Reading a nanobody interface on DsrF

The binder covers a patch of DsrF, an intracellular sulfur oxidation protein from Oceanospirillales, where strands and loops lie between helices and charged side chains mix with nonpolar ones. Every structure and binding effect described here is computed, not measured.

Target: MASLCILSSHTPYGSTLVRDGIETLLVAASYDLDTALVALGPGILQLLKEQAPDALPGKNTSSMLMALELYGVESVYVCQEDLHEYGLTCEDLLIETKAIARSELAGLLSSFDHVLNF

Starting nanobody: QVQLQESGGGLEQPGGSLRLSCATSGVTLRFDRIGWYRQAPGKQRELVATFIFGNVIKYADFVEGRFTISRDNAKNTVYLQMNGLRPEDTAVYYCHAEKSSSWSSETNNYWGQGTQVTVSS

Structure prediction before any mutation:
């Protein structure tokens, strides 16, 4: 089974890159690919619990993120150091995530057949 | 179902070498961790070497550069090259793998049956 990681590293504000990445992830998972999302840097902001829903482009992004498990996405990873730089813990996030150390990121990404950056 | 099968153990002289193999079968090789533990008689099972998320490698301190973990993804096999063997390396060596997902609080652990390594004194 082929594996795909969506690497989300861009801010959700002011563009559709983040949404495009999540849509790609859901499509891949719907075809039974082994899939995961990795959020780092500003990409972590898409995962925040809804505090100001009008601040994000496309009000559907939260709904798509909450559907990841249903569509068969295996895991959502967040960079632990980036999360801490925003003053956040995994409990501040909309969905279940796994914090991963920056030192482990390259190994995680290399474990997938394909990585697409959004 | 994931299965791990070790081979390559045996009897060796001090300073000798052995190469252990762990063949994996089942659904995937994309484990969170995969590597080797050992257990000497009367002792607790202890880490020898493991891959973490594909390519990060951790060795136990007692390895002291004598063992090298490697893998061949085309063959679904993880290896432990053991050089400079000492009598204290005598133990059953186990292949171990670990897999989890974001949606479960539990981590799946998989163990092989073990392969005996004996280094004569």
């Amino acid at each position: 089974m082929a594996s795909l990681c969506i690497l989300s590293s861009h801010t959700p504000y002011g563009s559709t890159l983040v949404r495009d990445g999540i849509e790609t992830l859901l499509v891949a998972a719907s075809y039974d690919l082994d899939t995961a999302l990795v959020a780092l840097g500003p990409g972590i902001l898409q995962l925040l619990k809804e505090q100001a829903p009008d601040a994000l482009p496309g009000k559907n992004t939260s709904s798509m993120l909450m559907a990841l498990e249903l569509y068969g996405v295996e895991s959502v990873y967040v960079c632990q150091e980036d999360l801490h730089e925003y003053g956040l813990t995994c409990e501040d996030l909309l969905i279940e995530t796994k914090a991963i150390a920056r030192s482990e990121l390259a190994g995680l990404l290399s474990s997938f057949d394909h990585v697409l950056n959004f | 179902q994931v299965q791990l099968q070790e081979s390559g153990g045996g009897l060796e002289q001090p300073g000798g070498s052995l190469r252990l193999s762990c063949a994996t079968s089942g659904v995937t090789l994309r484990f969170d961790r995969i590597g080797w533990y050992r257990q000497a008689p009367g002792k607790q099972r202890e880490l020898v070497a493991t891959f973490i998320f594909g390519n990060v490698i951790k060795y136990a301190d007692f390895v002291e550069g004598r063992f090298t973990i490697s893998r061949d993804n085309a063959k679904n096999t993880v290896y432990l090259q053991m050089n400079g063997l000492r009598p204290e390396d005598t133990a059953v060596y186990y292949c171990h793998a670990e897999k989890s997902s974001s949606w479960s609080s539990e981590t799946n652990n998989y163990w092989g049956q073990g392969t005996q390594v004996t280094v004569s004194s």

Numbering runs sequentially along each chain. In the binder's CDR1, R30 forms salt bridges with target D34 and E74, and D32 with target K98. In CDR2, F53 rests on the target helix carrying E104, G107 and L108. CDR3 follows target residues 73 to 76, with W103 reaching L68 and E69. Each design makes its swaps on the running best and is compared with it.

What happens with S101F/S102N, in CDR3? Result: a predicted loss. Binder S101 lay against target E74, while S102 hydrogen-bonded to the backbone from E74 to V76. The variant has no reliable pose, but larger side chains plausibly crowd this close approach.

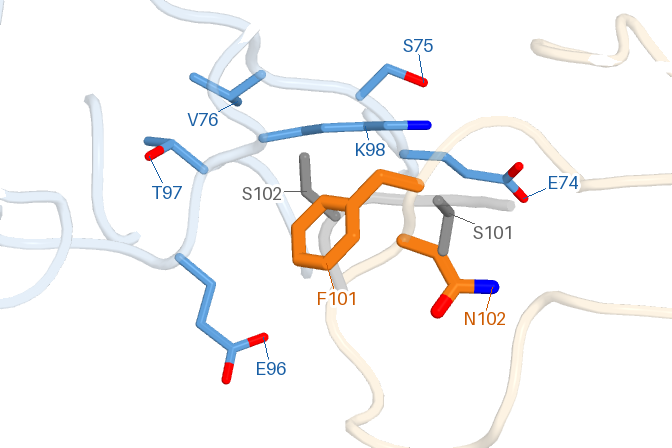
S101F/S102N near target E74, S75 and V76, with old side chains gray, new ones orange and target residues blue. Only one of the repeated predictions is pictured each time, with dashes for its possible hydrogen bonds; the text goes by what most predictions agree on, which may be fewer bonds.

How does F53V/K99R, in CDR2 and CDR3, fare? Result: the modelled interaction gets weaker. Valine offers the target helix less surface than F53 did, and arginine reshapes the side chain that paired with target E74. With no trustworthy pose, either could be responsible.

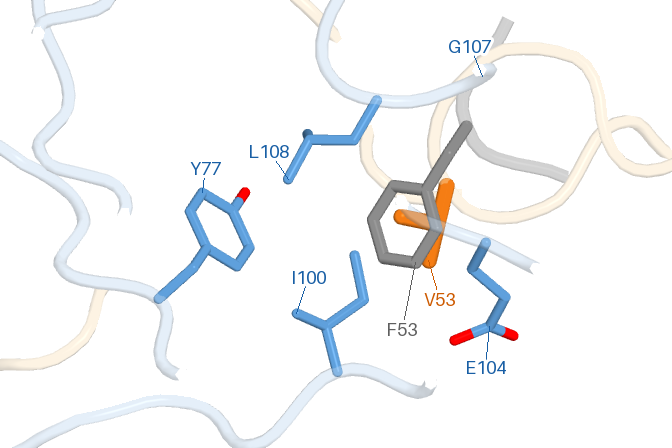
F53V beside target E104, G107 and L108.

What about arginines in both loops, F53R/S102R? Result: a large predicted loss. The complex cannot be placed with confidence. Long, charged side chains probably suit neither the partly nonpolar site of F53 nor the backbone contacts of S102.

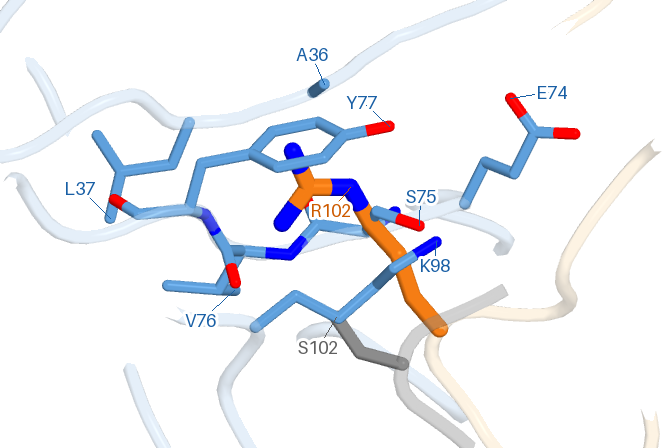
S102R, laid onto the earlier pose, near target E74, S75 and V76.

Does T28S, in CDR1, matter? Result: the modelled interface improves, and this becomes the running best. T28 only grazed target D34, and serine makes no lasting contact. Elsewhere, binder S101 gains a hydrogen bond to the backbone of target E74 as S102 loses one, while S102 and W103 reach target T97 and I95. The benefit seems indirect.

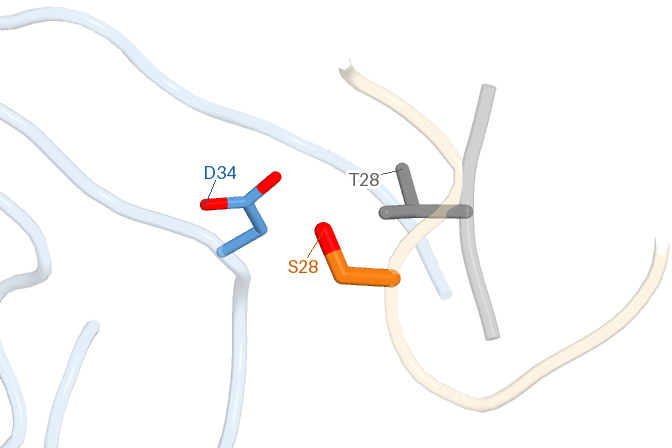
T28S near target D34.

What comes of R33T/N108D, in CDR1 and CDR3? Result: this is expected to be a much weaker binder. Neither original residue touched the target steadily, and the variant's pose is uncertain, so contacts offer no explanation. The swaps might disturb loop shape or overall charge.

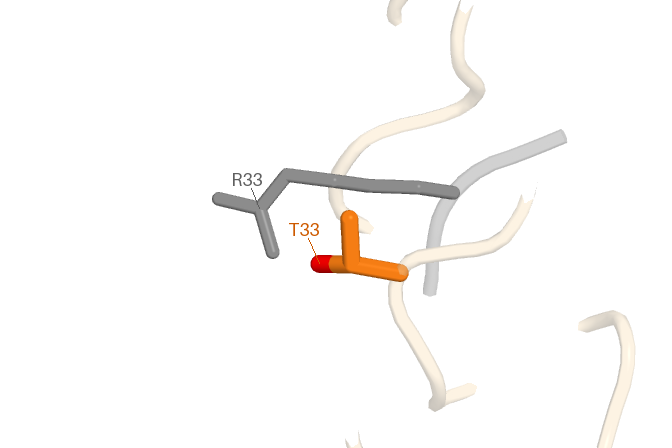
R33T, with no target residue close enough to draw.

And G54Q/W103K, in CDR2 and CDR3? Result: the predicted binding is about level, so the running best stays. Q54 packs against target G107 and S111, which glycine only brushed. K103 trades tryptophan's broad packing and backbone hydrogen bonds for a salt bridge with target E69. Binder D32 picks up target Y77, but R30 and K99 lose their salt bridges to target E74. Gains and losses appear to cancel.

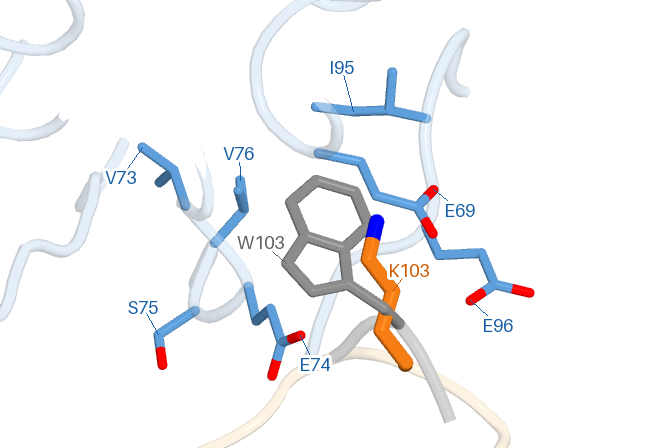
W103K near target E69, V73, E74 and V76.

Where does F53R/S100T, in CDR2 and CDR3, lead? Result: the modelled interface deteriorates sharply, leaving no dependable pose. F53 was packing against target I100 and L108, unlikely partners for a charge, and S100 hydrogen-bonded to target K98. Both F53R designs fare badly, though each carries a second swap.

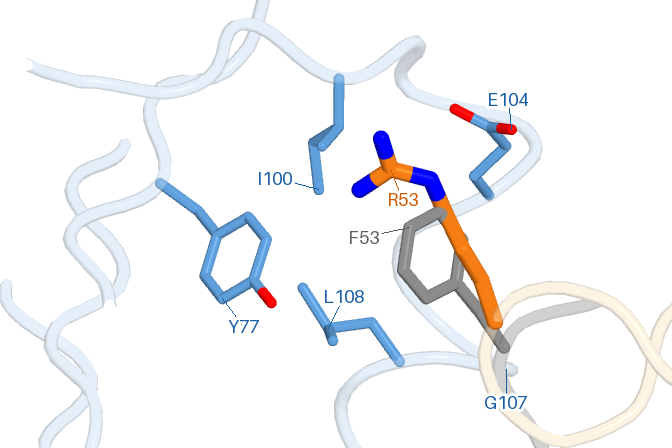
F53R near target I100, E104 and L108.

How does the target take D32Y/S102I, in CDR1 and CDR3? Result: a large predicted loss. Tyrosine cannot keep the salt bridge from D32 to target K98, and isoleucine puts branched bulk where serine nestled against target S75, T97 and K98. The pose is too uncertain to separate these effects.

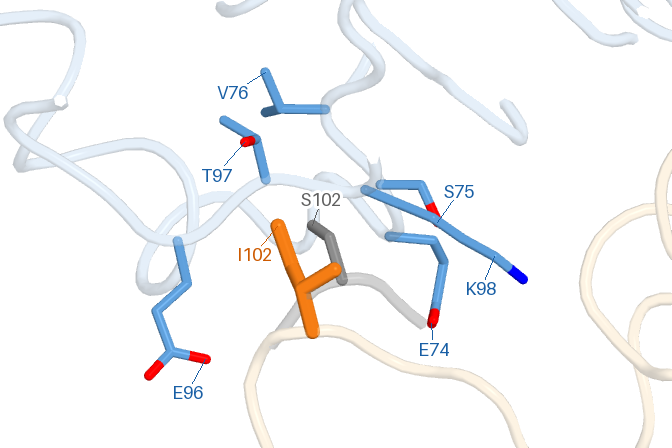
S102I near target S75, V76, T97 and K98.

What does R30L/K99R do to CDR1 and CDR3? Result: the modelled interaction gets weaker. The binder adopts a different pose, with L30 against target Y31 and R99 making no steady contact. The salt bridges these positions made with target D34 and E74 are gone, suggesting that they helped orient the binder.

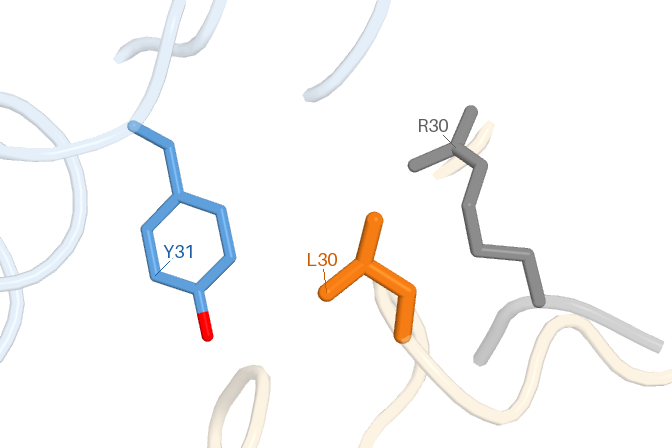
R30L near target Y31, with the old binder laid onto the new pose.

What follows from V56T/K99D, in CDR2 and CDR3? Result: a predicted gain, and both swaps join the running best. V56 skimmed target S103, and threonine also lightly meets E104 and G107. D99 gives up the salt bridge to target E74. Meanwhile binder R30 gains hydrogen bonds to target S111 and I52 packs against target E104, although F53 loses its packing on target L108. The binder seems to settle differently along the helix.

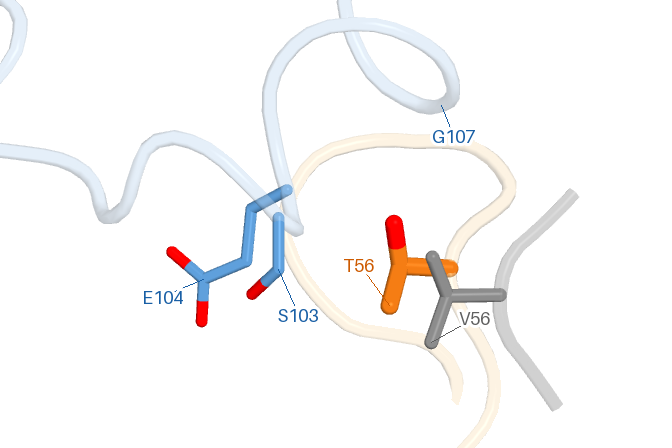
V56T near target S103, E104 and G107.

What if T56V restores valine while D99 stays? Result: the modelled interaction gets much weaker. Valine again skims only target S103. Binder F53 and N55 lose backbone hydrogen bonds to target L108 and G107, and R30 loses its bond to the backbone of target S111, despite some regained CDR3 bonds. This single swap shows that T56 matters in this background. The side chains are similar in size, so the hydroxyl probably helps seat CDR2.

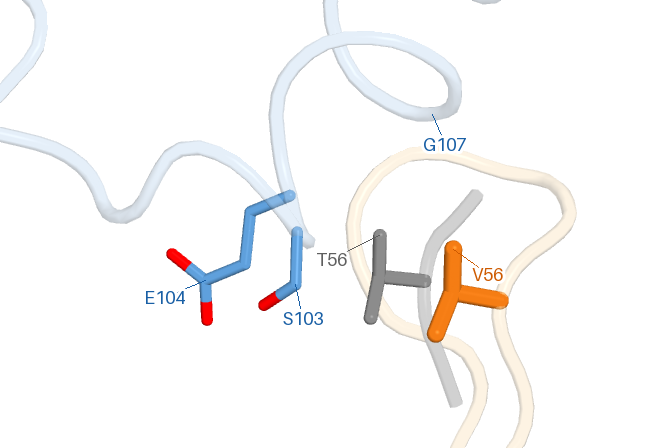
T56V near target S103, E104 and G107.

How about F53I/S100G, in CDR2 and CDR3? Result: this is expected to be a stronger binder, and it becomes the running best. F53 lay against target Y77, I100 and E104, whereas isoleucine packs on Y77 and L108. The backbone hydrogen bond at binder position 100 moves from target K98 to Y77. Binder F31 now packs against target A36, E74 and Y77, while D32 loses its salt bridge. Smaller side chains may let CDR1 move closer, though neither swap can be credited alone.

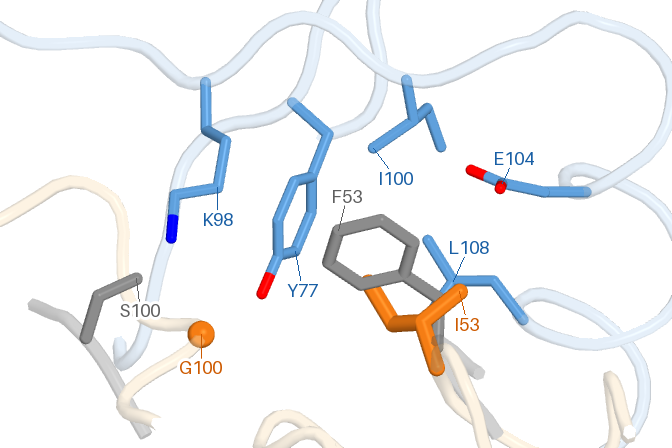
F53I/S100G near target Y77, K98, I100 and L108.

What is the effect of I52M/S101E, in CDR2 and CDR3? Result: a large predicted loss, without a credible pose. I52 rested against target E104, and S101 hydrogen-bonded to the backbone of target E74. Glutamate may be repelled by that acidic neighbour, and flexible methionine may pack less well.

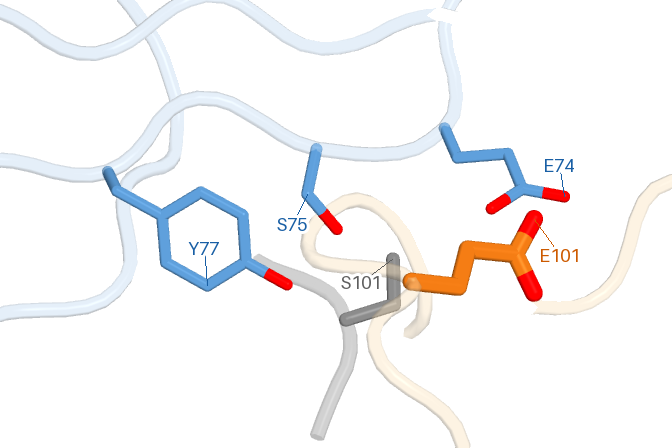
S101E near target E74, S75 and Y77.

How do CDR1 and CDR2 respond to F31Y/G54K? Result: the modelled interface deteriorates greatly. No firm pose emerges. F31 sat among target A36, Y77, L108 and F112, where an added hydroxyl may be hard to accommodate. G54 barely met the helix, and since glutamine was tolerated there earlier, size alone is a poor argument against lysine.

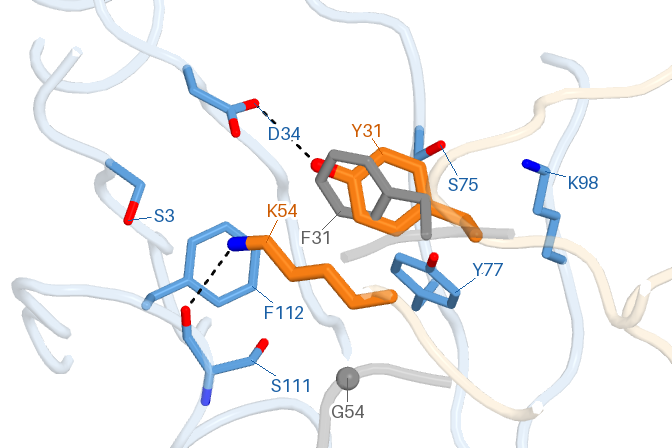
F31Y/G54K near target D34, Y77, S111 and F112.

What about G100Y/W103N, both in CDR3? Result: this is expected to be a far weaker binder, and its placement is unresolved. Tyrosine adds a ring where glycine's backbone bonded to target Y77. Asparagine cannot match tryptophan's spread across target L68, E69, V76 and E96, nor form the salt bridge that lysine did.

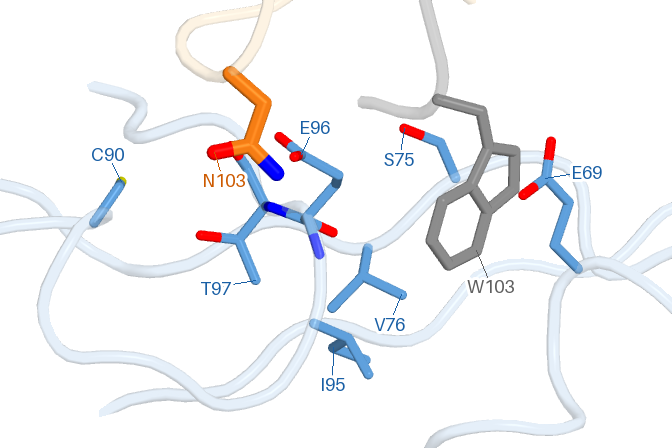
W103N, laid onto the earlier pose, near target E69, V76 and E96.

And I52V/S102Y, in CDR2 and CDR3? Result: the modelled interaction gets far weaker, with no convincing pose. Valine shortens the side chain that met target E104. Tyrosine replaces a serine hydrogen-bonded to target S75, V76 and E96. Every replacement at binder position 102 is larger and accompanies a predicted loss, which suggests limited room, though none is tested alone.

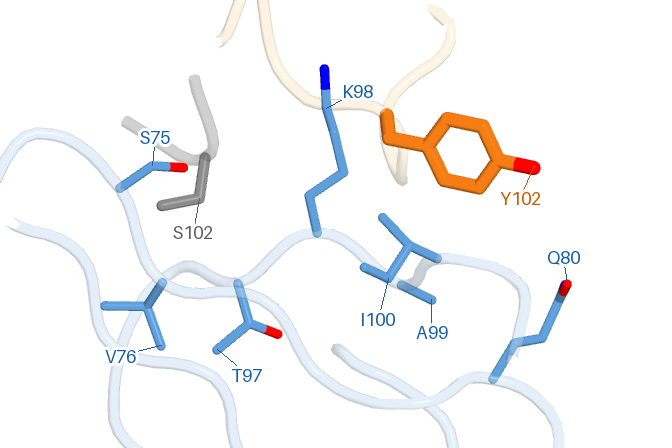
S102Y, laid onto the earlier pose, near target S75, V76, T97 and K98.

The overall best carries T28S/F53I/V56T/K99D/S100G. Its modelled interface is confident, and it is expected to be a much stronger binder than the starting nanobody.

Final nanobody: QVQLQESGGGLEQPGGSLRLSCATSGVSLRFDRIGWYRQAPGKQRELVATFIIGNTIKYADFVEGRFTISRDNAKNTVYLQMNGLRPEDTAVYYCHAEDGSSWSSETNNYWGQGTQVTVSS

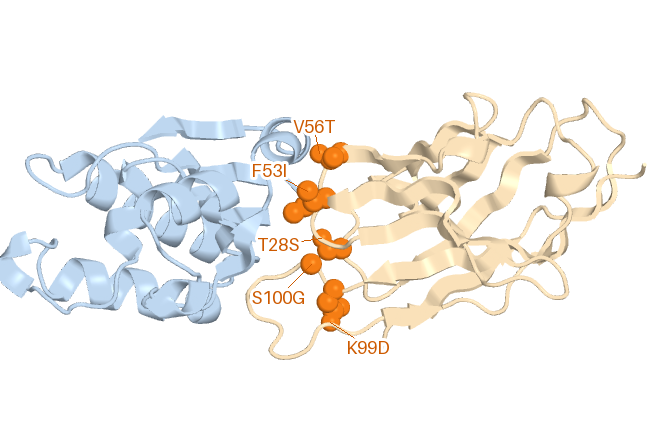
The final complex, with the target pale blue, the binder pale orange and side chains that differ from the start as orange spheres.

The predictions favor a binder whose CDR3 hugs the target backbone from V73 to Y77, using small residues at 100 to 102 and W103 to cover target L68, E69 and V76. Lysine at 103 is a possible substitute, seen only with G54Q. They favor nonpolar F31 and I53 against target Y77 and L108, and R30 reaching target D34 and S111. Along the helix, binder I52 packs on target E104, N55 hydrogen-bonds to G107 and S110, and T56, whose value a single swap supports, bonds to the backbone of E104.

The predictions discourage bulk at binder positions 100 to 102, arginine at 53, valine at 56 alongside D99, and removal of R30, though most of this evidence comes from paired swaps. The starting salt bridges from binder D32 and K99 appear dispensable when packing and backbone hydrogen bonds take their place.